# Fitting an antibody to an arginine-rich helical surface

An arginine asks for several things at once: a counter-charge, acceptors for its hydrogen bonds, and cover for its flat guanidinium group and long stem. The site considered here, on a bacterial HTH cro/C1-type domain-containing protein, is rich in arginines, with glutamines, a serine and an aspartate among them. A binder must satisfy these polar groups well enough to repay the cost of taking them out of water.

Target sequence: MVKNIKFDDDLKARLEDPEFKADFDRESNKLEAAIVISQARESAGLTQRDLAAKAGVPQSTVARIERGDNTSFETLGKIATALGKRIKLSLV

Starting antibody Fv: VH: EVQLVQSGAEVKKPGESLKISCKGSGYTFTDYSIGWVRQMPGKGLEWMGIIYIDDSDIRYSPSFQGQVTISADKSISTAYLQWSSLKASDTAMYYCAREHDDGDALAFWGQGTLVTVSS VL: DIQMTQSPSSLSASVGDRVTITCRASQSVSSSLNWYQQKPGKAPKLLIYAASNLESGVPSRFSGSGSGTDFTLTISSLQPEDFATYYCQQHRSYPFTFGQGTKVEVK

The predicted pose of the binder on its target:
Amino acid sequence: MVKNIKFDDDLKARLEDPEFKADFDRESNKLEAAIVISQARESAGLTQRDLAAKAGVPQSTVARIERGDNTSFETLGKIATALGKRIKLSLV
Amino acid sequence: EVQLVQSGAEVKKPGESLKISCKGSGYTFTDYSIGWVRQMPGKGLEWMGIIYIDDSDIRYSPSFQGQVTISADKSISTAYLQWSSLKASDTAMYYCAREHDDGDALAFWGQGTLVTVSS
Amino acid sequence: DIQMTQSPSSLSASVGDRVTITCRASQSVSSSLNWYQQKPGKAPKLLIYAASNLESGVPSRFSGSGSGTDFTLTISSLQPEDFATYYCQQHRSYPFTFGQGTKVEVK
Repeated sequence: MVKNIKFDDDLKARLEDPEFKADFDRESNKLEAAIVISQARESAGLTQRDLAAKAGVPQSTVARIERGDNTSFETLGKIATALGKRIKLSLV
Repeated sequence: EVQLVQSGAEVKKPGESLKISCKGSGYTFTDYSIGWVRQMPGKGLEWMGIIYIDDSDIRYSPSFQGQVTISADKSISTAYLQWSSLKASDTAMYYCAREHDDGDALAFWGQGTLVTVSS
Repeated sequence: DIQMTQSPSSLSASVGDRVTITCRASQSVSSSLNWYQQKPGKAPKLLIYAASNLESGVPSRFSGSGSGTDFTLTISSLQPEDFATYYCQQHRSYPFTFGQGTKVEVK
């Protein structure tokens, strides 16, 4: 008998593994930061170069962040300030 | 004016080492990455890897990991691609390129360095 | 690795034709898709970035569309200087793979 396993049910089972959950949360946080920064930049009508110049970071740093690569909290802070925003932290 | 000027054509024998260069000008070199692209004779474009100049973060395509070394010298605004031991299959055109101001595209390209490896 | 597959591999066209080239990614690249033109003996030239943005200095007869896995480059009215090979490239995840290319030839 072939069973279709829903993605959500498989994910829930995998999240019971602490190491898998840590990896999943880490990747999810990078993706959320990438999306938030990209949307805020585009809404402000800025190129990546424009945002990088305002934030005092390399353009390639903005490009990496928007691809979901690693970044520091200091760098995110510079970018938020350049966008006229402040970072709000919530642990869930 | 953004320019990437690559070192001249090379004719080499199998087993020899080689280091080719890509000099950037007209922009702040450390603000951008440099990517490397191979084109074998009569073939398409292959992404080899990228270096982020400011922090020397280097990413290789799995096909090129361990086959070449990407590096840069910030003091002379130059990126490098090098082989410790060339093979005949390394015969190709090699391009360096800089990323676009508003995206991940390769907007500025060097003129290419033709590397010929034959006995 | 994300594989990029272009269709067709080659085509023959006349000046004035509408030319359509497709690019399919093996998994979603969102809008992180670029198009390049290459003429023999020359470095590639960026045409379209982020799926649909026309690079500065590129004629408006070039346009890009698509998102996710399916992308299209369109030349609305082919000009003599447009006979070339065209490549797509994804810039979503390493390695930033190119399609195999589409050669546009004189009919």

Heavy-chain residues are marked H: and light-chain residues L:, while target residues have no prefix. Numbering runs sequentially along each chain and follows no antibody scheme. All structures and outcomes here come from computational prediction, and none has been measured.

The target presents R41, Q48, R49, Q59, S60, A63, R64 and R67 on helices, and T47, P58 and D69 on loops. Each mutant is built on the running best, initially the starting Fv, and compared with it.

## 1. L:H91→Q

L:H91, in CDR-L3, only grazes R67. With glutamine in its place, predicted affinity is essentially unchanged, and the swap is not kept. The amide is just as peripheral to R67 as the imidazole, which suggests that neither polar group contributes much.

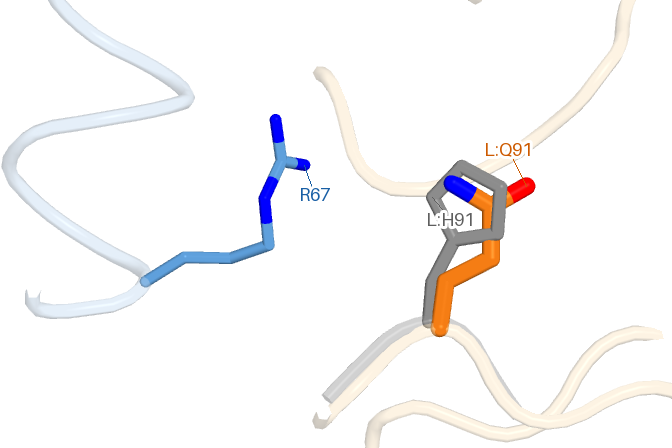
L:H91→Q beside R67, with the old side chain in gray, the new one in orange and target residues in blue. The close-ups each come from a single predicted structure, whose polar contacts are dashed; some don't hold up in repeat predictions, and the text doesn't count them.

## 2. H:Y52→F

H:Y52 of CDR-H2 lies against S60 and R64 and hydrogen-bonds to R67. The phenylalanine mutant is predicted to bind far more weakly and is dropped. The model cannot place it reliably on the target. Since only the hydroxyl is removed, the likely lesson is that a ring among these arginines also needs an oxygen to accept a hydrogen bond.

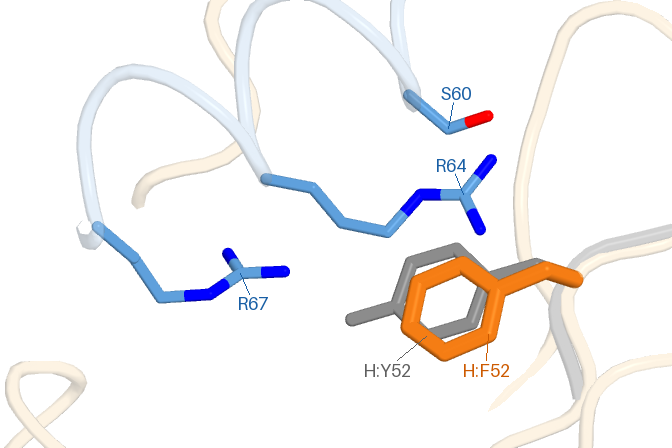
H:Y52→F laid onto the earlier design's pose, with S60, R64 and R67.

## 3. H:R59→K and H:D101→L

H:R59 in CDR-H2 makes only glancing contact with D69. H:D101 in CDR-H3 holds R49 through a salt bridge, packing and backbone-to-backbone hydrogen bonding. Together, the swaps are predicted to destabilize the complex severely, and neither is kept.

No dependable binding geometry emerges. Lysine preserves a charge, whereas leucine takes away the counter-charge of R49, so H:D101→L is the more plausible cause. The paired change cannot establish that.

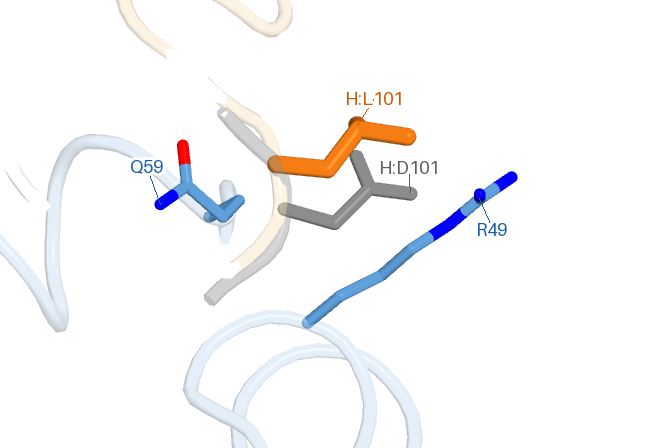
The H:D101→L swap, with R49 and Q59.

## 4. L:F96→W

The ring of L:F96, in CDR-L3, rests against R67. Tryptophan ranks much worse, so phenylalanine stays. The mutant's position on the target is uncertain. An indole usually makes a good partner for a cation, but here its extra bulk may not fit where the heavy and light chains meet around R67.

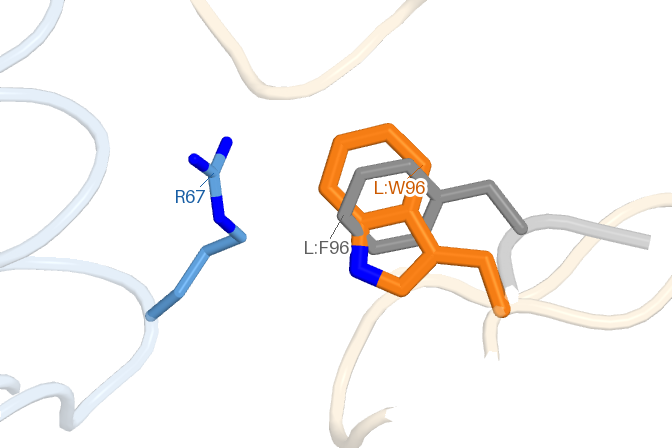
L:F96→W next to R67.

## 5. H:Y32→L

H:Y32 of CDR-H1 packs against Q59. Predicted binding is far weaker with leucine, and the swap is discarded. No convincing complex is available to inspect, but a flat aromatic face may cover the glutamine in a way that a shorter, branched side chain cannot.

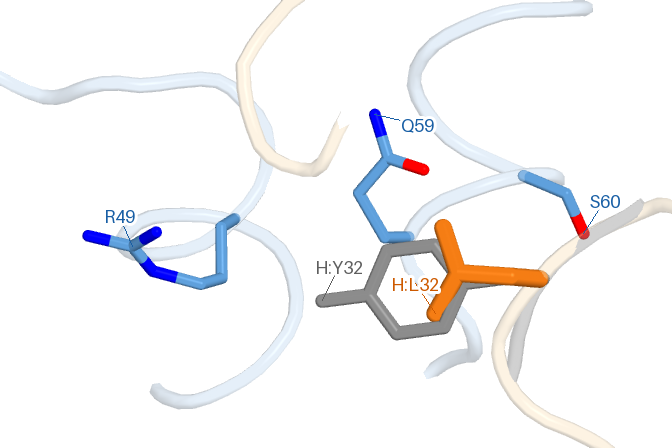
H:Y32→L, with R49, Q59 and S60.

## 6. H:D104→E and L:H91→T

H:D104 in CDR-H3 has no persistent contact with the target, and L:H91 just brushes R67. This mutant is predicted to bind more tightly and becomes the running best, carrying both swaps forward.

H:E104 packs against A63 and R67 and forms a salt bridge with R67, while L:T91 remains at the margin. H:E99 gives up its own salt bridge to R67 and lies against S60. L:Y94 gains a hydrogen bond to R67, and H:D57 now sits near the like-charged D69. The extra methylene of glutamate probably supplies reach that aspartate lacked, although the threonine's share of the gain cannot be separated out.

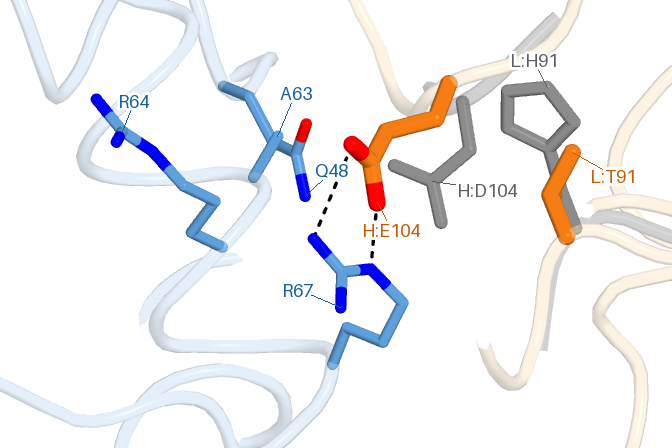
H:D104→E and L:H91→T, with Q48, A63, R64 and R67.

## 7. H:T30→Y

H:T30 in CDR-H1 sits at the edge of the interface, in faint contact with P58. With tyrosine, predicted affinity is much lower, and threonine is retained. The model finds no trustworthy pose. So light an original contact does not explain the loss, though a large ring might crowd the target or disturb the loop whose H:D31 backbone bonds to Q59 and S60.

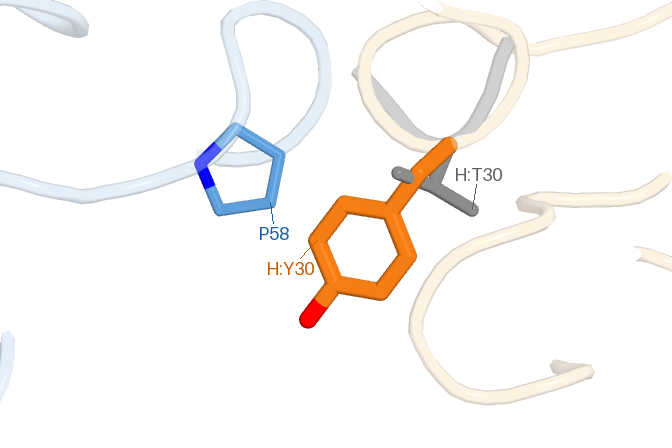
H:T30→Y near P58.

## 8. H:G103→S

H:G103 in CDR-H3 hydrogen-bonds to Q48 through its backbone. Serine is predicted to stabilize the complex, and the swap joins the running best. The same backbone bond persists and no new contact appears, so the contacts do not account for the gain. One possibility is that serine, being less flexible than glycine, helps hold the loop in its bound shape.

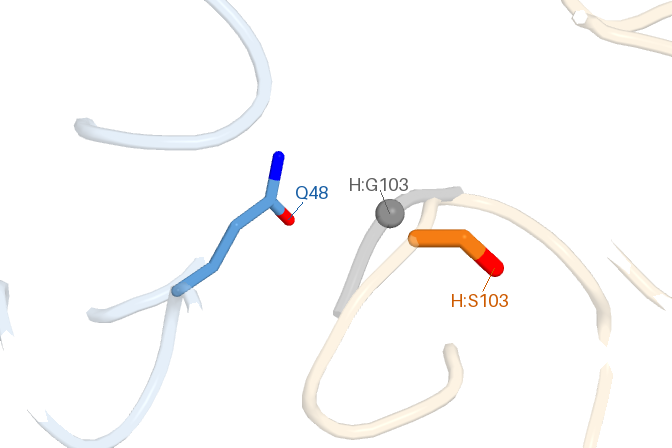
H:G103→S beside Q48.

## 9. L:S30→T

L:S30 in CDR-L1 makes no lasting contact with the target. The threonine mutant ranks about level with the running best and is not adopted. Threonine also stays clear of the target, so its added methyl group presumably has nothing there to cover or clash with.

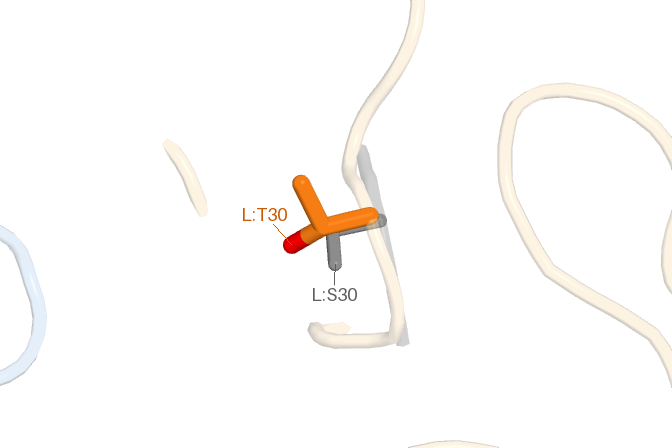
L:S30→T, with no target residue near enough to be drawn.

## 10. H:Y32→E and H:E99→Y

H:Y32 covers Q59, and H:E99 of CDR-H3 now lies against S60. Predicted binding is much weaker for the double mutant, and both swaps are abandoned.

Its docking is too uncertain to interpret. Glutamate, like leucine before it, removes the aromatic face from Q59, while tyrosine at H:99 adds bulk near S60. Either change could be responsible, or both.

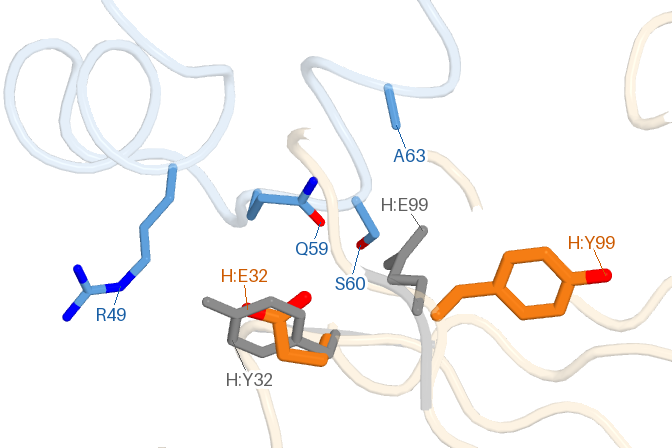
H:Y32→E and H:E99→Y laid onto the earlier design's pose, with R49, Q59, S60 and A63.

## 11. H:D57→V

H:D57 in CDR-H2 forms a salt bridge with R64 but also lies close to the negative charge of D69. The valine mutant ranks far worse, and aspartate stays. No reliable pose is found. Valine would remove attraction and repulsion together, so the pairing with R64 seems to matter more, though a β-branched residue could also reshape the loop.

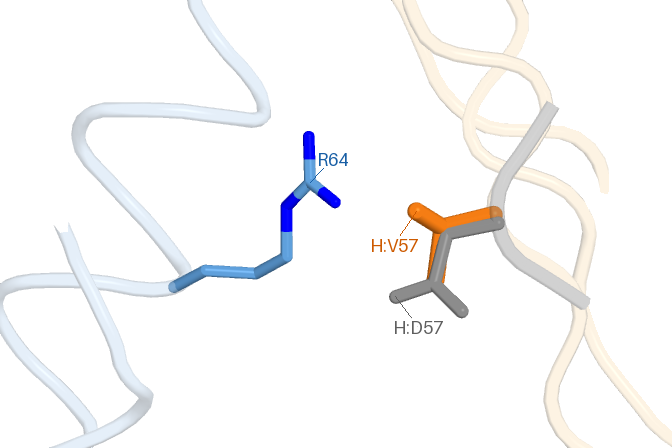
H:D57→V laid onto the earlier design's pose, with R64.

## 12. H:E104→R

H:E104 lies against A63 and R67 and pairs with the charge of R67. Reversing its charge is predicted to destabilize the complex greatly, and the swap is rejected. The model no longer settles on a binding mode. A long cation would probably repel R67 and crowd the site, which fits the view that this position needs an acid of suitable length.

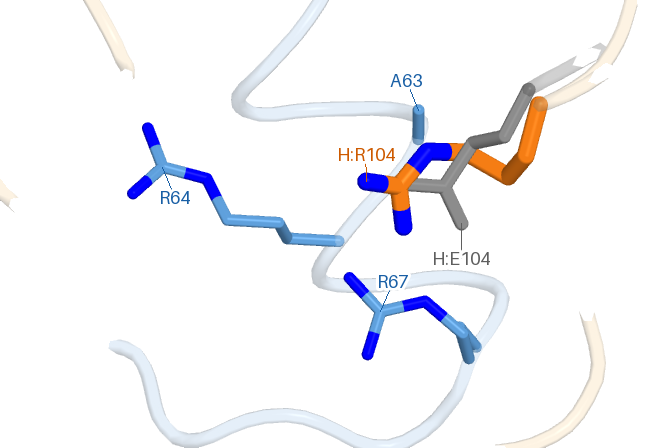
H:E104→R laid onto the earlier design's pose, with A63, R64 and R67.

## 13. H:R59→H

In the running best, H:R59 has come to form a salt bridge with D69. Histidine leaves predicted affinity about where it was, and arginine is kept. The shorter side chain has no stable contact with the target, so the bridge vanishes at little apparent cost. This ion pair may gain only about as much as its partners lose in hydration.

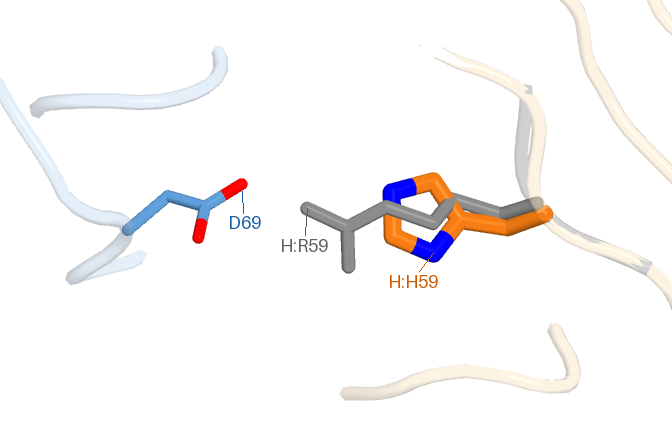
H:R59→H near D69.

## 14. H:E99→G

H:E99 packs against S60 and has lacked its salt bridge to R67 since mutant 6. With glycine, the Fv is predicted to bind more tightly, and this becomes the running best.

H:G99 has no regular target contact, and a backbone hydrogen bond from H:D101 to Q59, present in the previous design, is lost. Lost contacts do not explain a gain. Removing the side chain may relieve crowding or spare the burial of a carboxylate with no target counter-charge. Crowding would also fit the result with tyrosine here, although that swap was not tested alone.

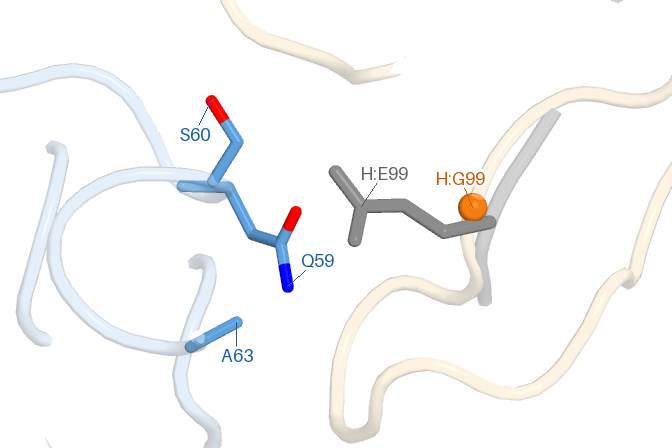
H:E99→G, with Q59, S60 and A63.

## 15. L:S30→T

This swap returns in the background containing H:G99, where L:S30 still stands apart from the target. Once again the mutant ranks much the same, and serine remains. Threonine picks up no consistent contact, suggesting that the change in CDR-H3 has not drawn this position into the interface.

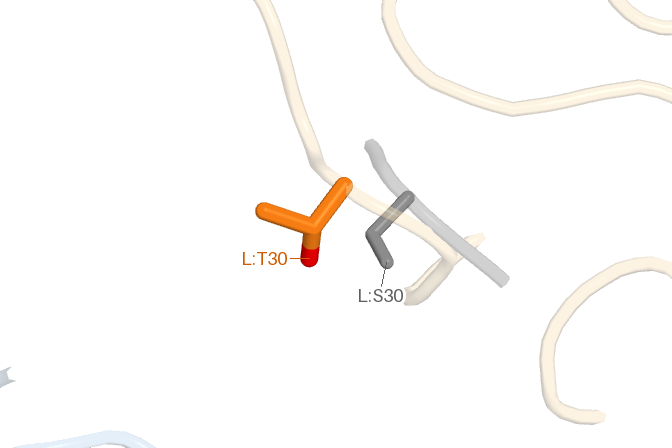
L:S30→T, with no target residue within drawing range.

## 16. H:H100→Y

H:H100 in CDR-H3 hydrogen-bonds to Q59 through its backbone. Predicted affinity is far lower with tyrosine, so histidine is retained. The mutant cannot be positioned with any certainty. Tyrosine has the same backbone atoms, but its larger side chain may displace the loop and, with it, the neighboring residues that hold R49 and R41.

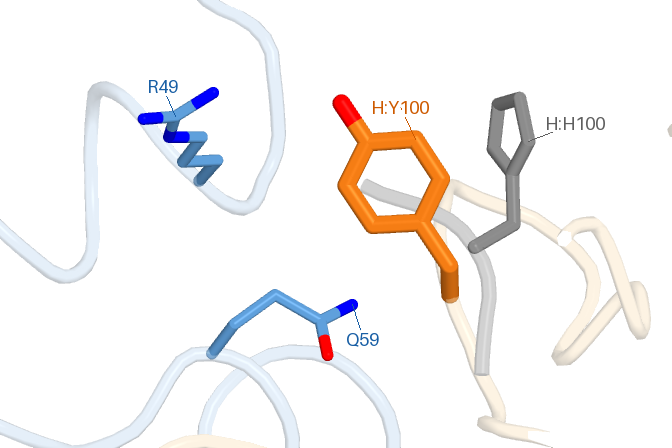
H:H100→Y laid onto the earlier design's pose, with R49 and Q59.

## The resulting Fv and what the site asks for

The best design overall is mutant 14, which carries H:E99→G, H:G103→S, H:D104→E and L:H91→T. It is predicted to bind far more tightly than the starting Fv, with moderate confidence in the modelled interface.

Final sequence: VH: EVQLVQSGAEVKKPGESLKISCKGSGYTFTDYSIGWVRQMPGKGLEWMGIIYIDDSDIRYSPSFQGQVTISADKSISTAYLQWSSLKASDTAMYYCARGHDDSEALAFWGQGTLVTVSS VL: DIQMTQSPSSLSASVGDRVTITCRASQSVSSSLNWYQQKPGKAPKLLIYAASNLESGVPSRFSGSGSGTDFTLTISSLQPEDFATYYCQQTRSYPFTFGQGTKVEVK

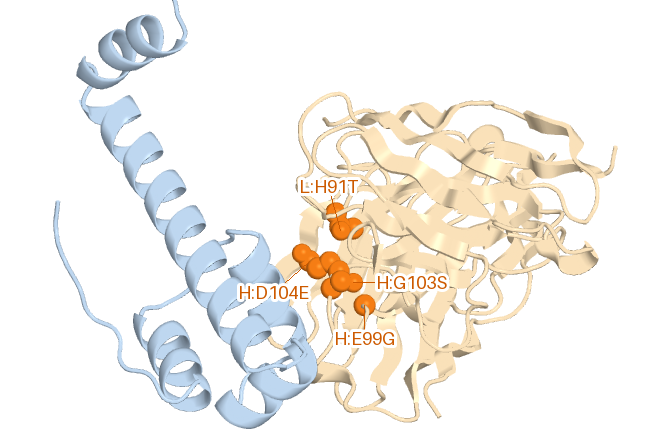
The whole final complex, with the target in pale blue, the binder in pale orange and side chains that differ from the start as orange spheres.

The predictions favor carboxylates placed to reach the target's arginines. H:D102 meets R41, H:D101 meets R49, H:D55 and H:D57 meet R64, and H:E104 meets R67. The mutants probe this most directly at H:57 and H:104, while the roles of H:D55 and H:D102 rest on the modelled contacts alone.

They also favor particular aromatic residues: tyrosine with its hydroxyl at H:52, tyrosine over Q59 at H:32, and phenylalanine against R67 at L:96. L:Y94 adds packing and hydrogen bonding at R67, and L:R92 bonds to that residue's backbone.

The binder's main chain carries the rest, with H:D31 bonding to Q59 and S60, H:H100 to Q59 and H:S103 to Q48. In this CDR-H3, the predictions prefer glycine at H:99, histidine at H:100 and serine at H:103. L:30, L:91 and H:59 each tolerate a modest polar substitution.

The changes to avoid, by these predictions, are removing an arginine's acidic or hydroxyl partner, pointing positive charge at R67, replacing the ring at H:32, and introducing larger rings at H:30, H:100 or L:96.